# Minibinder design against a Smittium glutaredoxin-like protein

The target is a glutaredoxin-like protein from Smittium.

Target sequence: MSSKLILTLFTHSECMLCKIAKASISEVSKKYKFELEEVNIKAKENKKWFEEYKYDVPVLLANDKFLLWHQINPQNLSSKLDQFLDSEKKQQ

Starting binder sequence: SERAMKARVSALVKKLLAYSNKRIQAMQEAKEAKKAGDKKGQKKSEAEVEKYHKIAEAIDKELNYLKEALGLQSPEALYNQIKDILQ

All structures and binding effects here are computed rather than measured, and may be mistaken.

Trial 1. With Ser20→Gly/Ile24→Val in helix 1, the binder's predicted hold on the target stays about the same. Ser20 only grazes the target's Leu17, His70 and Gln71, and glycine keeps just the brush with His70. At position 24, the shorter valine rests on the target's Trp69 instead of His70. The pair seems to trade one modest contact for another, and the starting design stays.

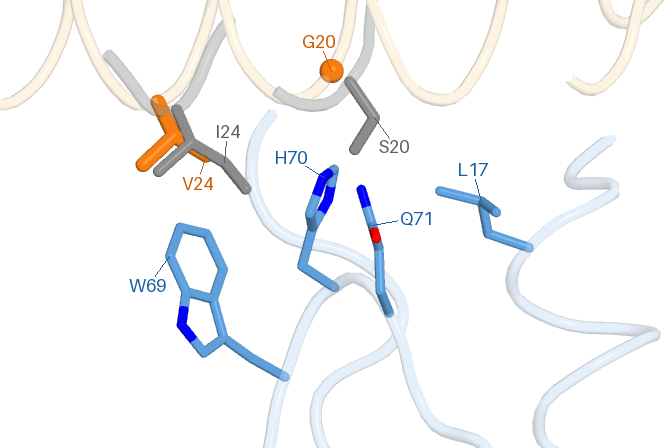
Ser20→Gly/Ile24→Val beside the target's Leu17, Trp69, His70 and Gln71, with old side chains gray, new ones orange and target residues blue. In every panel, a dashed line is a polar contact in that particular model; the text counts only contacts that most of the models share.

Trial 2. For Asn21→Asp/Leu78→Tyr, the predicted effect on binding is strongly unfavorable. Asn21, in helix 1, hydrogen-bonds to the target's Gln71, and Leu78, in helix 3, lies against its Met16 and Lys19. The variant cannot be placed reliably, so there are no new contacts to read. Losing the amide's hydrogen-bond donor or crowding in a large ring could each be responsible.

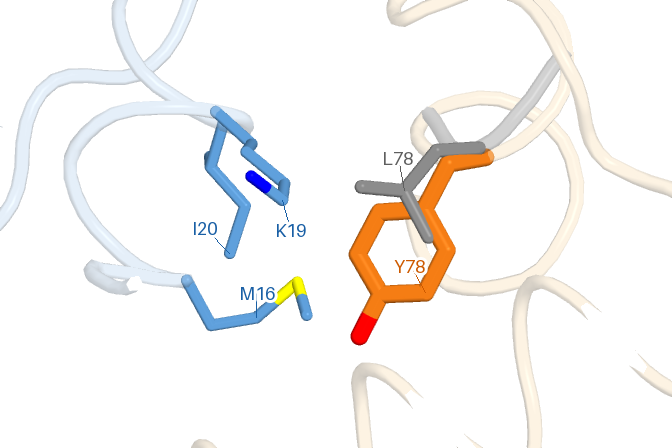
Leu78→Tyr with the target's Met16, Lys19 and Ile20.

Trial 3. Modelling Pro75→Lys suggests poorer binding. The helix 3 proline sits against the target's Lys22 and Ala23, whereas lysine only skims Ala23. The binder's Ile24 picks up the target's Trp69, but that does not make up the difference. A likely reason is that the new positive charge is unwelcome beside the target's Lys22.

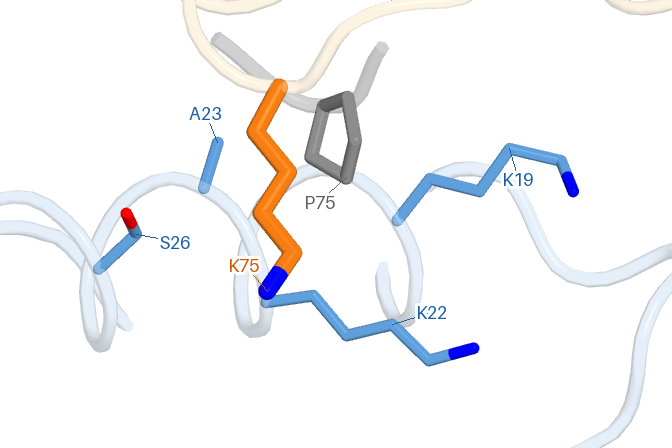
Pro75→Lys with the target's Lys19, Lys22, Ala23 and Ser26.

Trial 4. Provided Ile24→Ala/Asp60→Leu is present, the binder's hold is expected to loosen greatly. Ile24 leans on the target's His70, while Asp60, in helix 2, nestles against its Glu14, Cys15 and Met16 and hydrogen-bonds to the Met16 backbone. No dependable bound arrangement emerges for the variant. Alanine offers less surface and leucine cannot make that hydrogen bond, but their effects cannot be separated here.

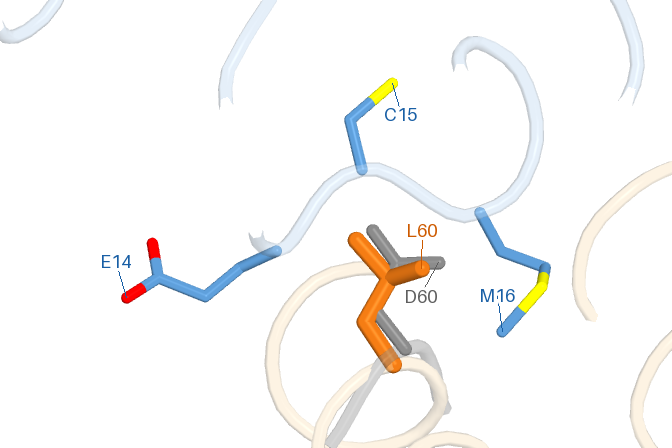
Asp60→Leu, with the variant laid onto the earlier design's pose, beside the target's Glu14, Cys15 and Met16.

Trial 5. Leu17→Met has essentially no predicted effect on binding. In helix 1, methionine keeps leucine's contact with the target's Gln71 and adds a backbone hydrogen bond to it. Elsewhere, the binder's Arg23 loses its hydrogen bond to the target's His70. The changes may offset each other, and the starting design remains the best design so far.

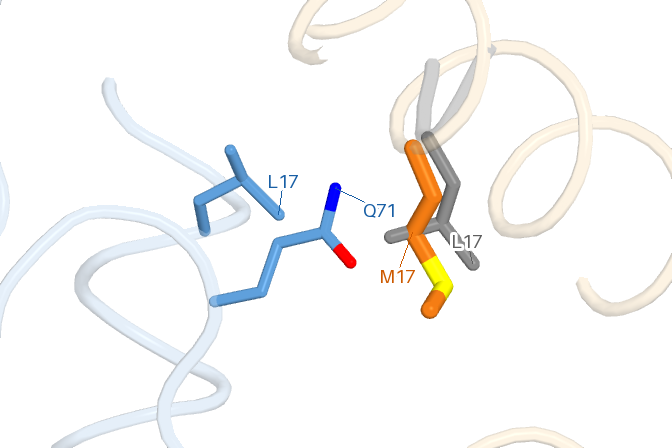
Leu17→Met with the target's Leu17 and Gln71.

Trial 6. Modelling Pro75→Ser suggests largely unchanged binding. Serine keeps the contact with the target's Ala23 and touches its Lys19 in place of Lys22. The proline ring therefore appears dispensable, and a small neutral side chain is tolerated where lysine is not. Serine is not carried forward.

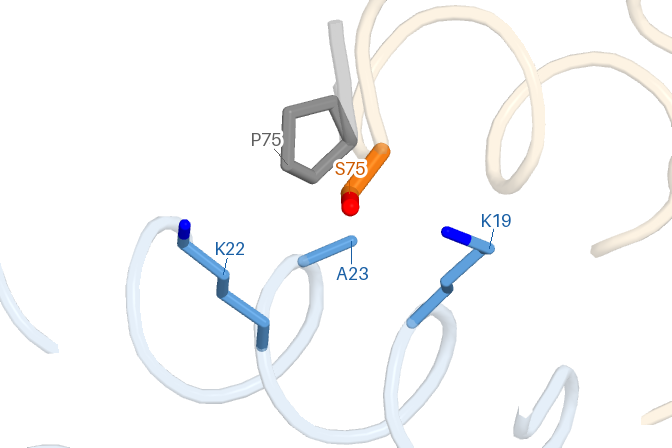
Pro75→Ser with the target's Lys19, Lys22 and Ala23.

Trial 7. With Leu17→Phe/Lys67→Val, the binder's hold is predicted to tighten. Phenylalanine keeps the contact with the target's Gln71 and extends to its hydrophobic Leu17 and Ile20. In helix 2, Lys67 lies against the target's Lys19, while valine only brushes Met16, and the binder's Asn64 now hydrogen-bonds to that Lys19. Broader nonpolar contact and relief of repulsion between lysines are both plausible causes. Both mutations are carried forward in the best design so far.

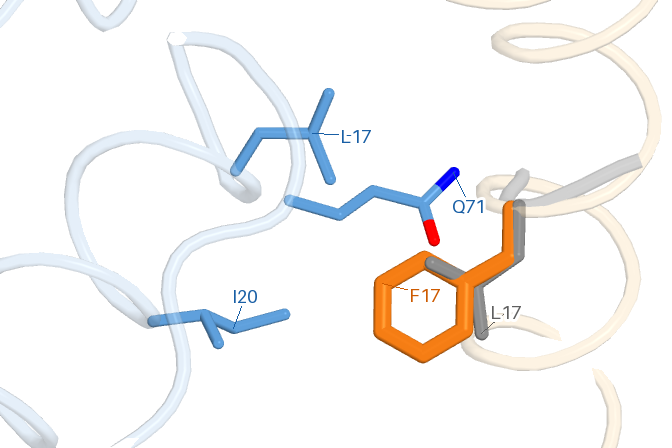
Leu17→Phe with the target's Leu17, Ile20 and Gln71.

Trial 8. For Leu78→Gln, the computed effect on binding is strongly unfavorable. Leucine rests along the target's Lys19, and glutamine hydrogen-bonds to it instead. Meanwhile the binder's Asp60 loses contact with the target's Glu14, and its Glu76 loses a hydrogen bond to the target's Ser26. Position 78 probably needs a nonpolar side chain to seat helix 3, and a new hydrogen bond seems a poor substitute.

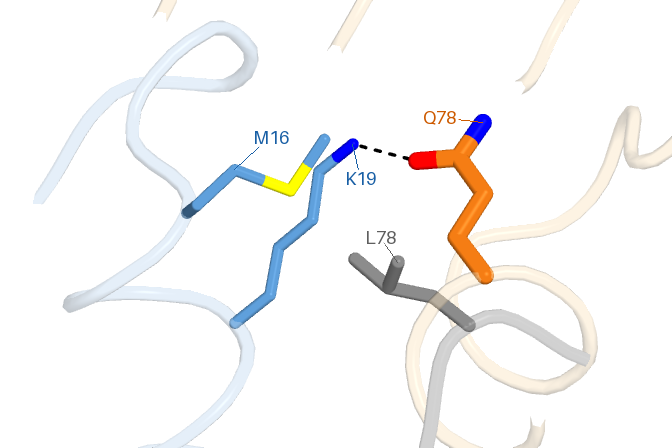
Leu78→Gln, with the old binder laid onto the new pose, beside the target's Met16 and Lys19.

Trial 9. Modelling Phe17→Met/Lys51→Glu suggests little change in binding. Methionine gives up the ring's contacts with the target's Leu17 and Ile20, but stays against Gln71 and makes a backbone hydrogen bond to it. Position 51, in helix 2, has no lasting contact with the target as either residue. The result cautions against crediting phenylalanine alone for trial 7. Phe17 and Lys51 stay.

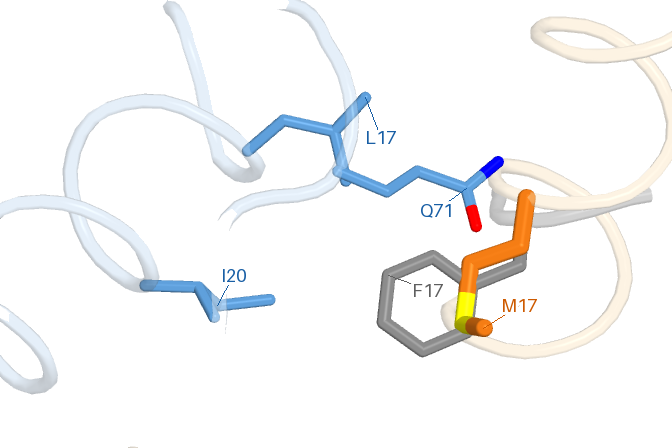
Phe17→Met with the target's Leu17, Ile20 and Gln71.

Trial 10. Provided Leu16→Val is present, the binder's hold is expected to stay much as it is. This helix 1 leucine touches the target's Met16 and Leu17, and valine reaches only Leu17. The binder's Asp60 also slips off the target's Glu14. A smaller hydrophobic residue seems adequate here, but it brings no advantage and Leu16 is retained.

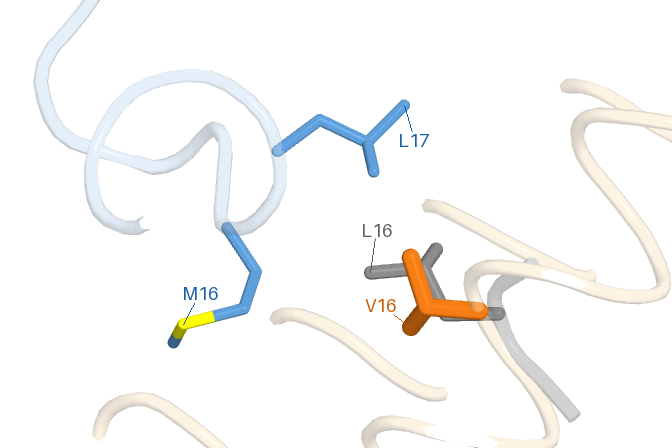
Leu16→Val with the target's Met16 and Leu17.

Trial 11. For Pro75→Asp, the predicted effect on binding is favorable. In the best design so far, proline contacts only the target's Ala23. Aspartate touches Lys22, Ala23 and Ser26 and forms a salt bridge with Lys22, although the binder's Glu76 loses its hydrogen bond to the target's Ser26. Set beside the lysine and serine results, this points to charge complementarity. Asp75 is carried forward.

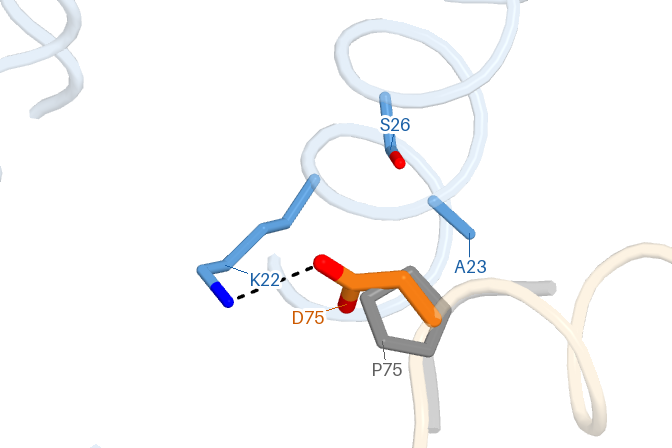
Pro75→Asp with the target's Lys22, Ala23 and Ser26.

Trial 12. Modelling Asp75→His suggests poorer binding. Histidine remains against the target's Lys22 and Ala23, but the salt bridge and the Ser26 contact disappear. The binder's Asp60 and Asn64 also lose contact with the target's Met16, as does its Val13 with the target's Ile20. Filling the space beside Lys22 apparently counts for less than pairing with its charge, and Asp75 stays.

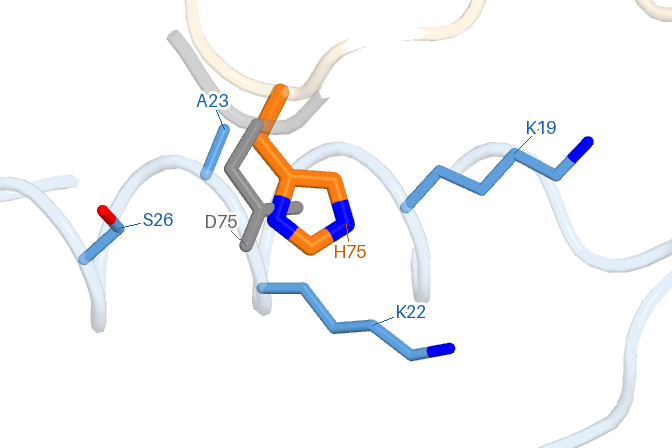
Asp75→His with the target's Lys19, Lys22, Ala23 and Ser26.

Trial 13. With Ser20→Asp, the binder's hold is predicted to tighten greatly. Serine at this stage hydrogen-bonds to the target's His70. Aspartate bonds to both His70 and Gln71 and fits against Leu17 and His70, while the binder's Met27 loses the target's Trp69. The carboxylate's longer reach and paired oxygens probably let it bridge neighboring donors on this target loop. Asp20 joins the best design so far.

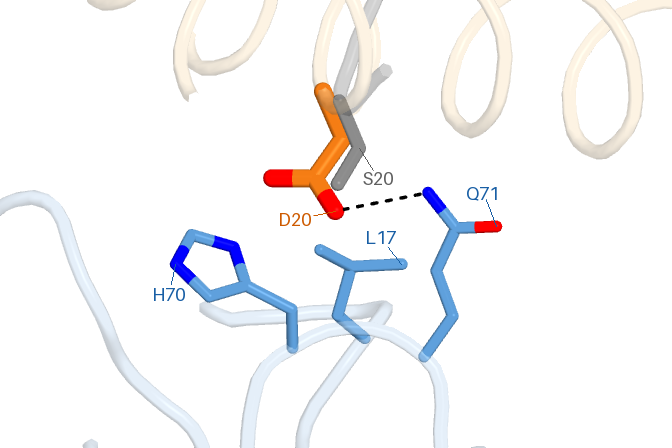
Ser20→Asp with the target's Leu17, His70 and Gln71.

Trial 14. The computed effect of Asn64→Phe on binding is about neutral. In helix 2, asparagine touches the target's Met16 and hydrogen-bonds to its Glu14 backbone and Lys19. Phenylalanine gives up those bonds but spreads across Glu14, Cys15, Met16 and Lys19. The binder's Gln73 gains a backbone hydrogen bond to that Lys19, while its Leu78 leaves the target's Met16. The exchange appears roughly even, and Asn64 stays.

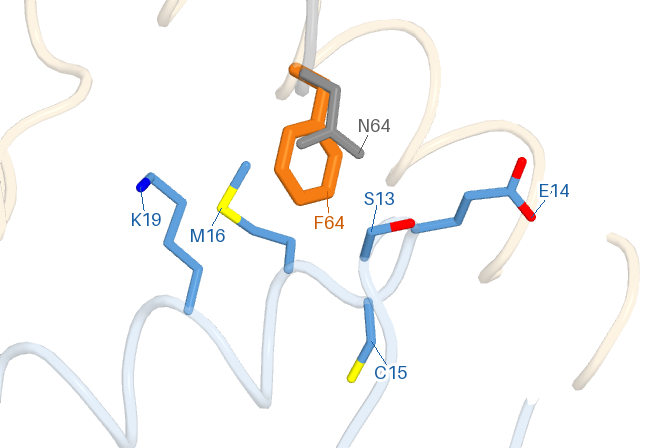
Asn64→Phe with the target's Ser13, Glu14, Cys15, Met16 and Lys19.

Trial 15. Modelling Asn64→Tyr suggests weaker binding. Tyrosine covers the same target residues as phenylalanine and replaces asparagine's hydrogen bonds with bonds to the backbone of the target's Ser13 and Cys15. The binder's Leu78 again leaves the target's Met16. These contacts do not explain why tyrosine fares worse than phenylalanine, though taking its hydroxyl out of water may carry a cost.

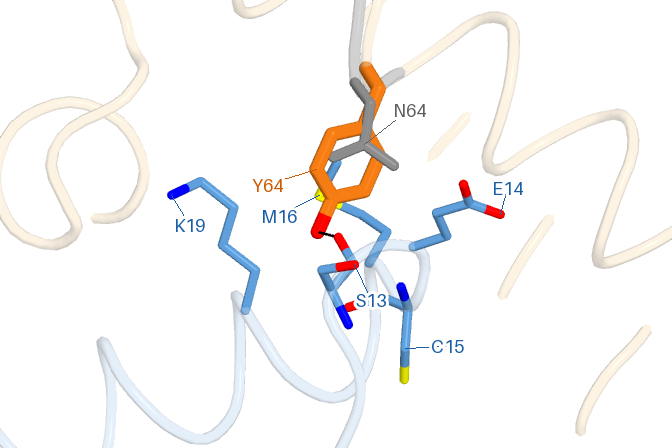
Asn64→Tyr with the target's Ser13, Glu14, Cys15, Met16 and Lys19.

Trial 16. Provided Tyr79→Phe is present, the binder's hold is expected to remain about the same. Either ring, projecting from helix 3, lies against the target's Glu27 and Pro74. The ring seems to supply the useful contact, with the hydroxyl adding little. Tyr79 is retained.

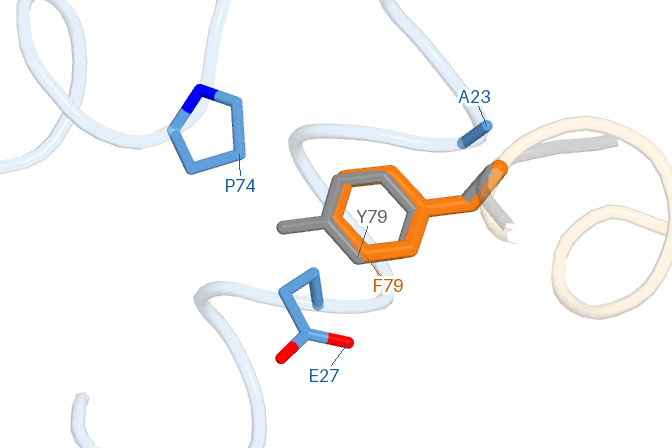
Tyr79→Phe with the target's Ala23, Glu27 and Pro74.

Trial 17. For Asp60→Ile, the predicted effect on binding is strongly unfavorable. Isoleucine keeps a contact with the target's Met16 but loses Glu14, Cys15 and the hydrogen bond to the Met16 backbone. Farther away, the binder's Asp20 loses the target's His70 and its Val49 loses the target's Tyr55, despite some new contacts elsewhere. Aspartate probably anchors the binder by accepting a backbone hydrogen bond at the start of the target's helix. Neither isoleucine nor the leucine of trial 4 can do that.

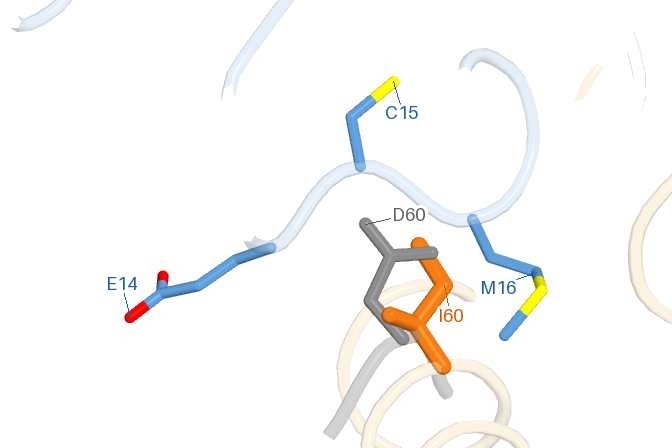
Asp60→Ile with the target's Glu14, Cys15 and Met16.

The best design overall comes from trial 13 and carries Leu17→Phe/Ser20→Asp/Lys67→Val/Pro75→Asp. It is predicted to bind far better than the starting design, and its interface is modelled with confidence.

Final binder sequence: SERAMKARVSALVKKLFAYDNKRIQAMQEAKEAKKAGDKKGQKKSEAEVEKYHKIAEAIDKELNYLVEALGLQSDEALYNQIKDILQ

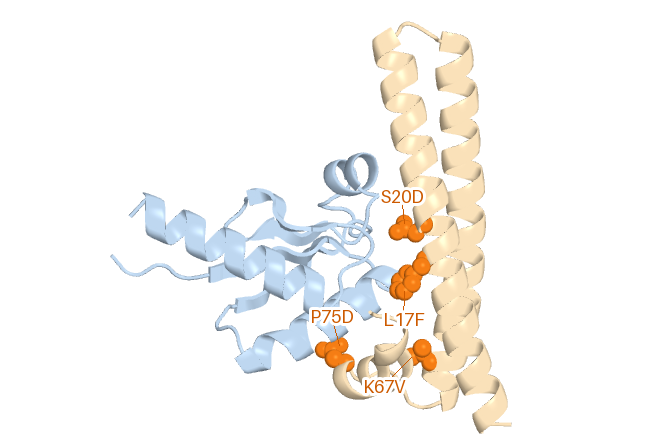
The whole final complex, with the target pale blue, the binder pale orange and the side chains that differ from the start as orange spheres.

The predictions favor a binder with well-placed aspartates around a hydrophobic center. Asp20 bridges the target's His70 and Gln71, Asp60 bonds to the backbone of its Met16, and Asp75 pairs with its Lys22. Between them, the binder's Leu16, Phe17 and Leu78 cover the target's Met16, Leu17 and Ile20, helped by Val13, Leu63, Ile82 and Leu86, which are untested. The binder's Met27, Val49, Glu50 and His53, also untested, gather around the target's Tyr55.

Several binder positions have some latitude in the models. Position 16 accepts leucine or valine, 17 phenylalanine or methionine, 64 asparagine or phenylalanine, and 79 tyrosine or phenylalanine. Valine at 67 is supported only as part of a pair.

The predictions argue against a hydrophobic replacement for Asp60, glutamine in place of Leu78, lysine or histidine at 75, and tyrosine at 64. Asn21→Asp/Leu78→Tyr and Ile24→Ala/Asp60→Leu are also disfavored as pairs. Extra hydrogen bonds alone are no guide, since the new bonds at 64 and 78 come with poorer predicted binding. The favored polar groups meet the target's donors and charges while leaving the hydrophobic center intact.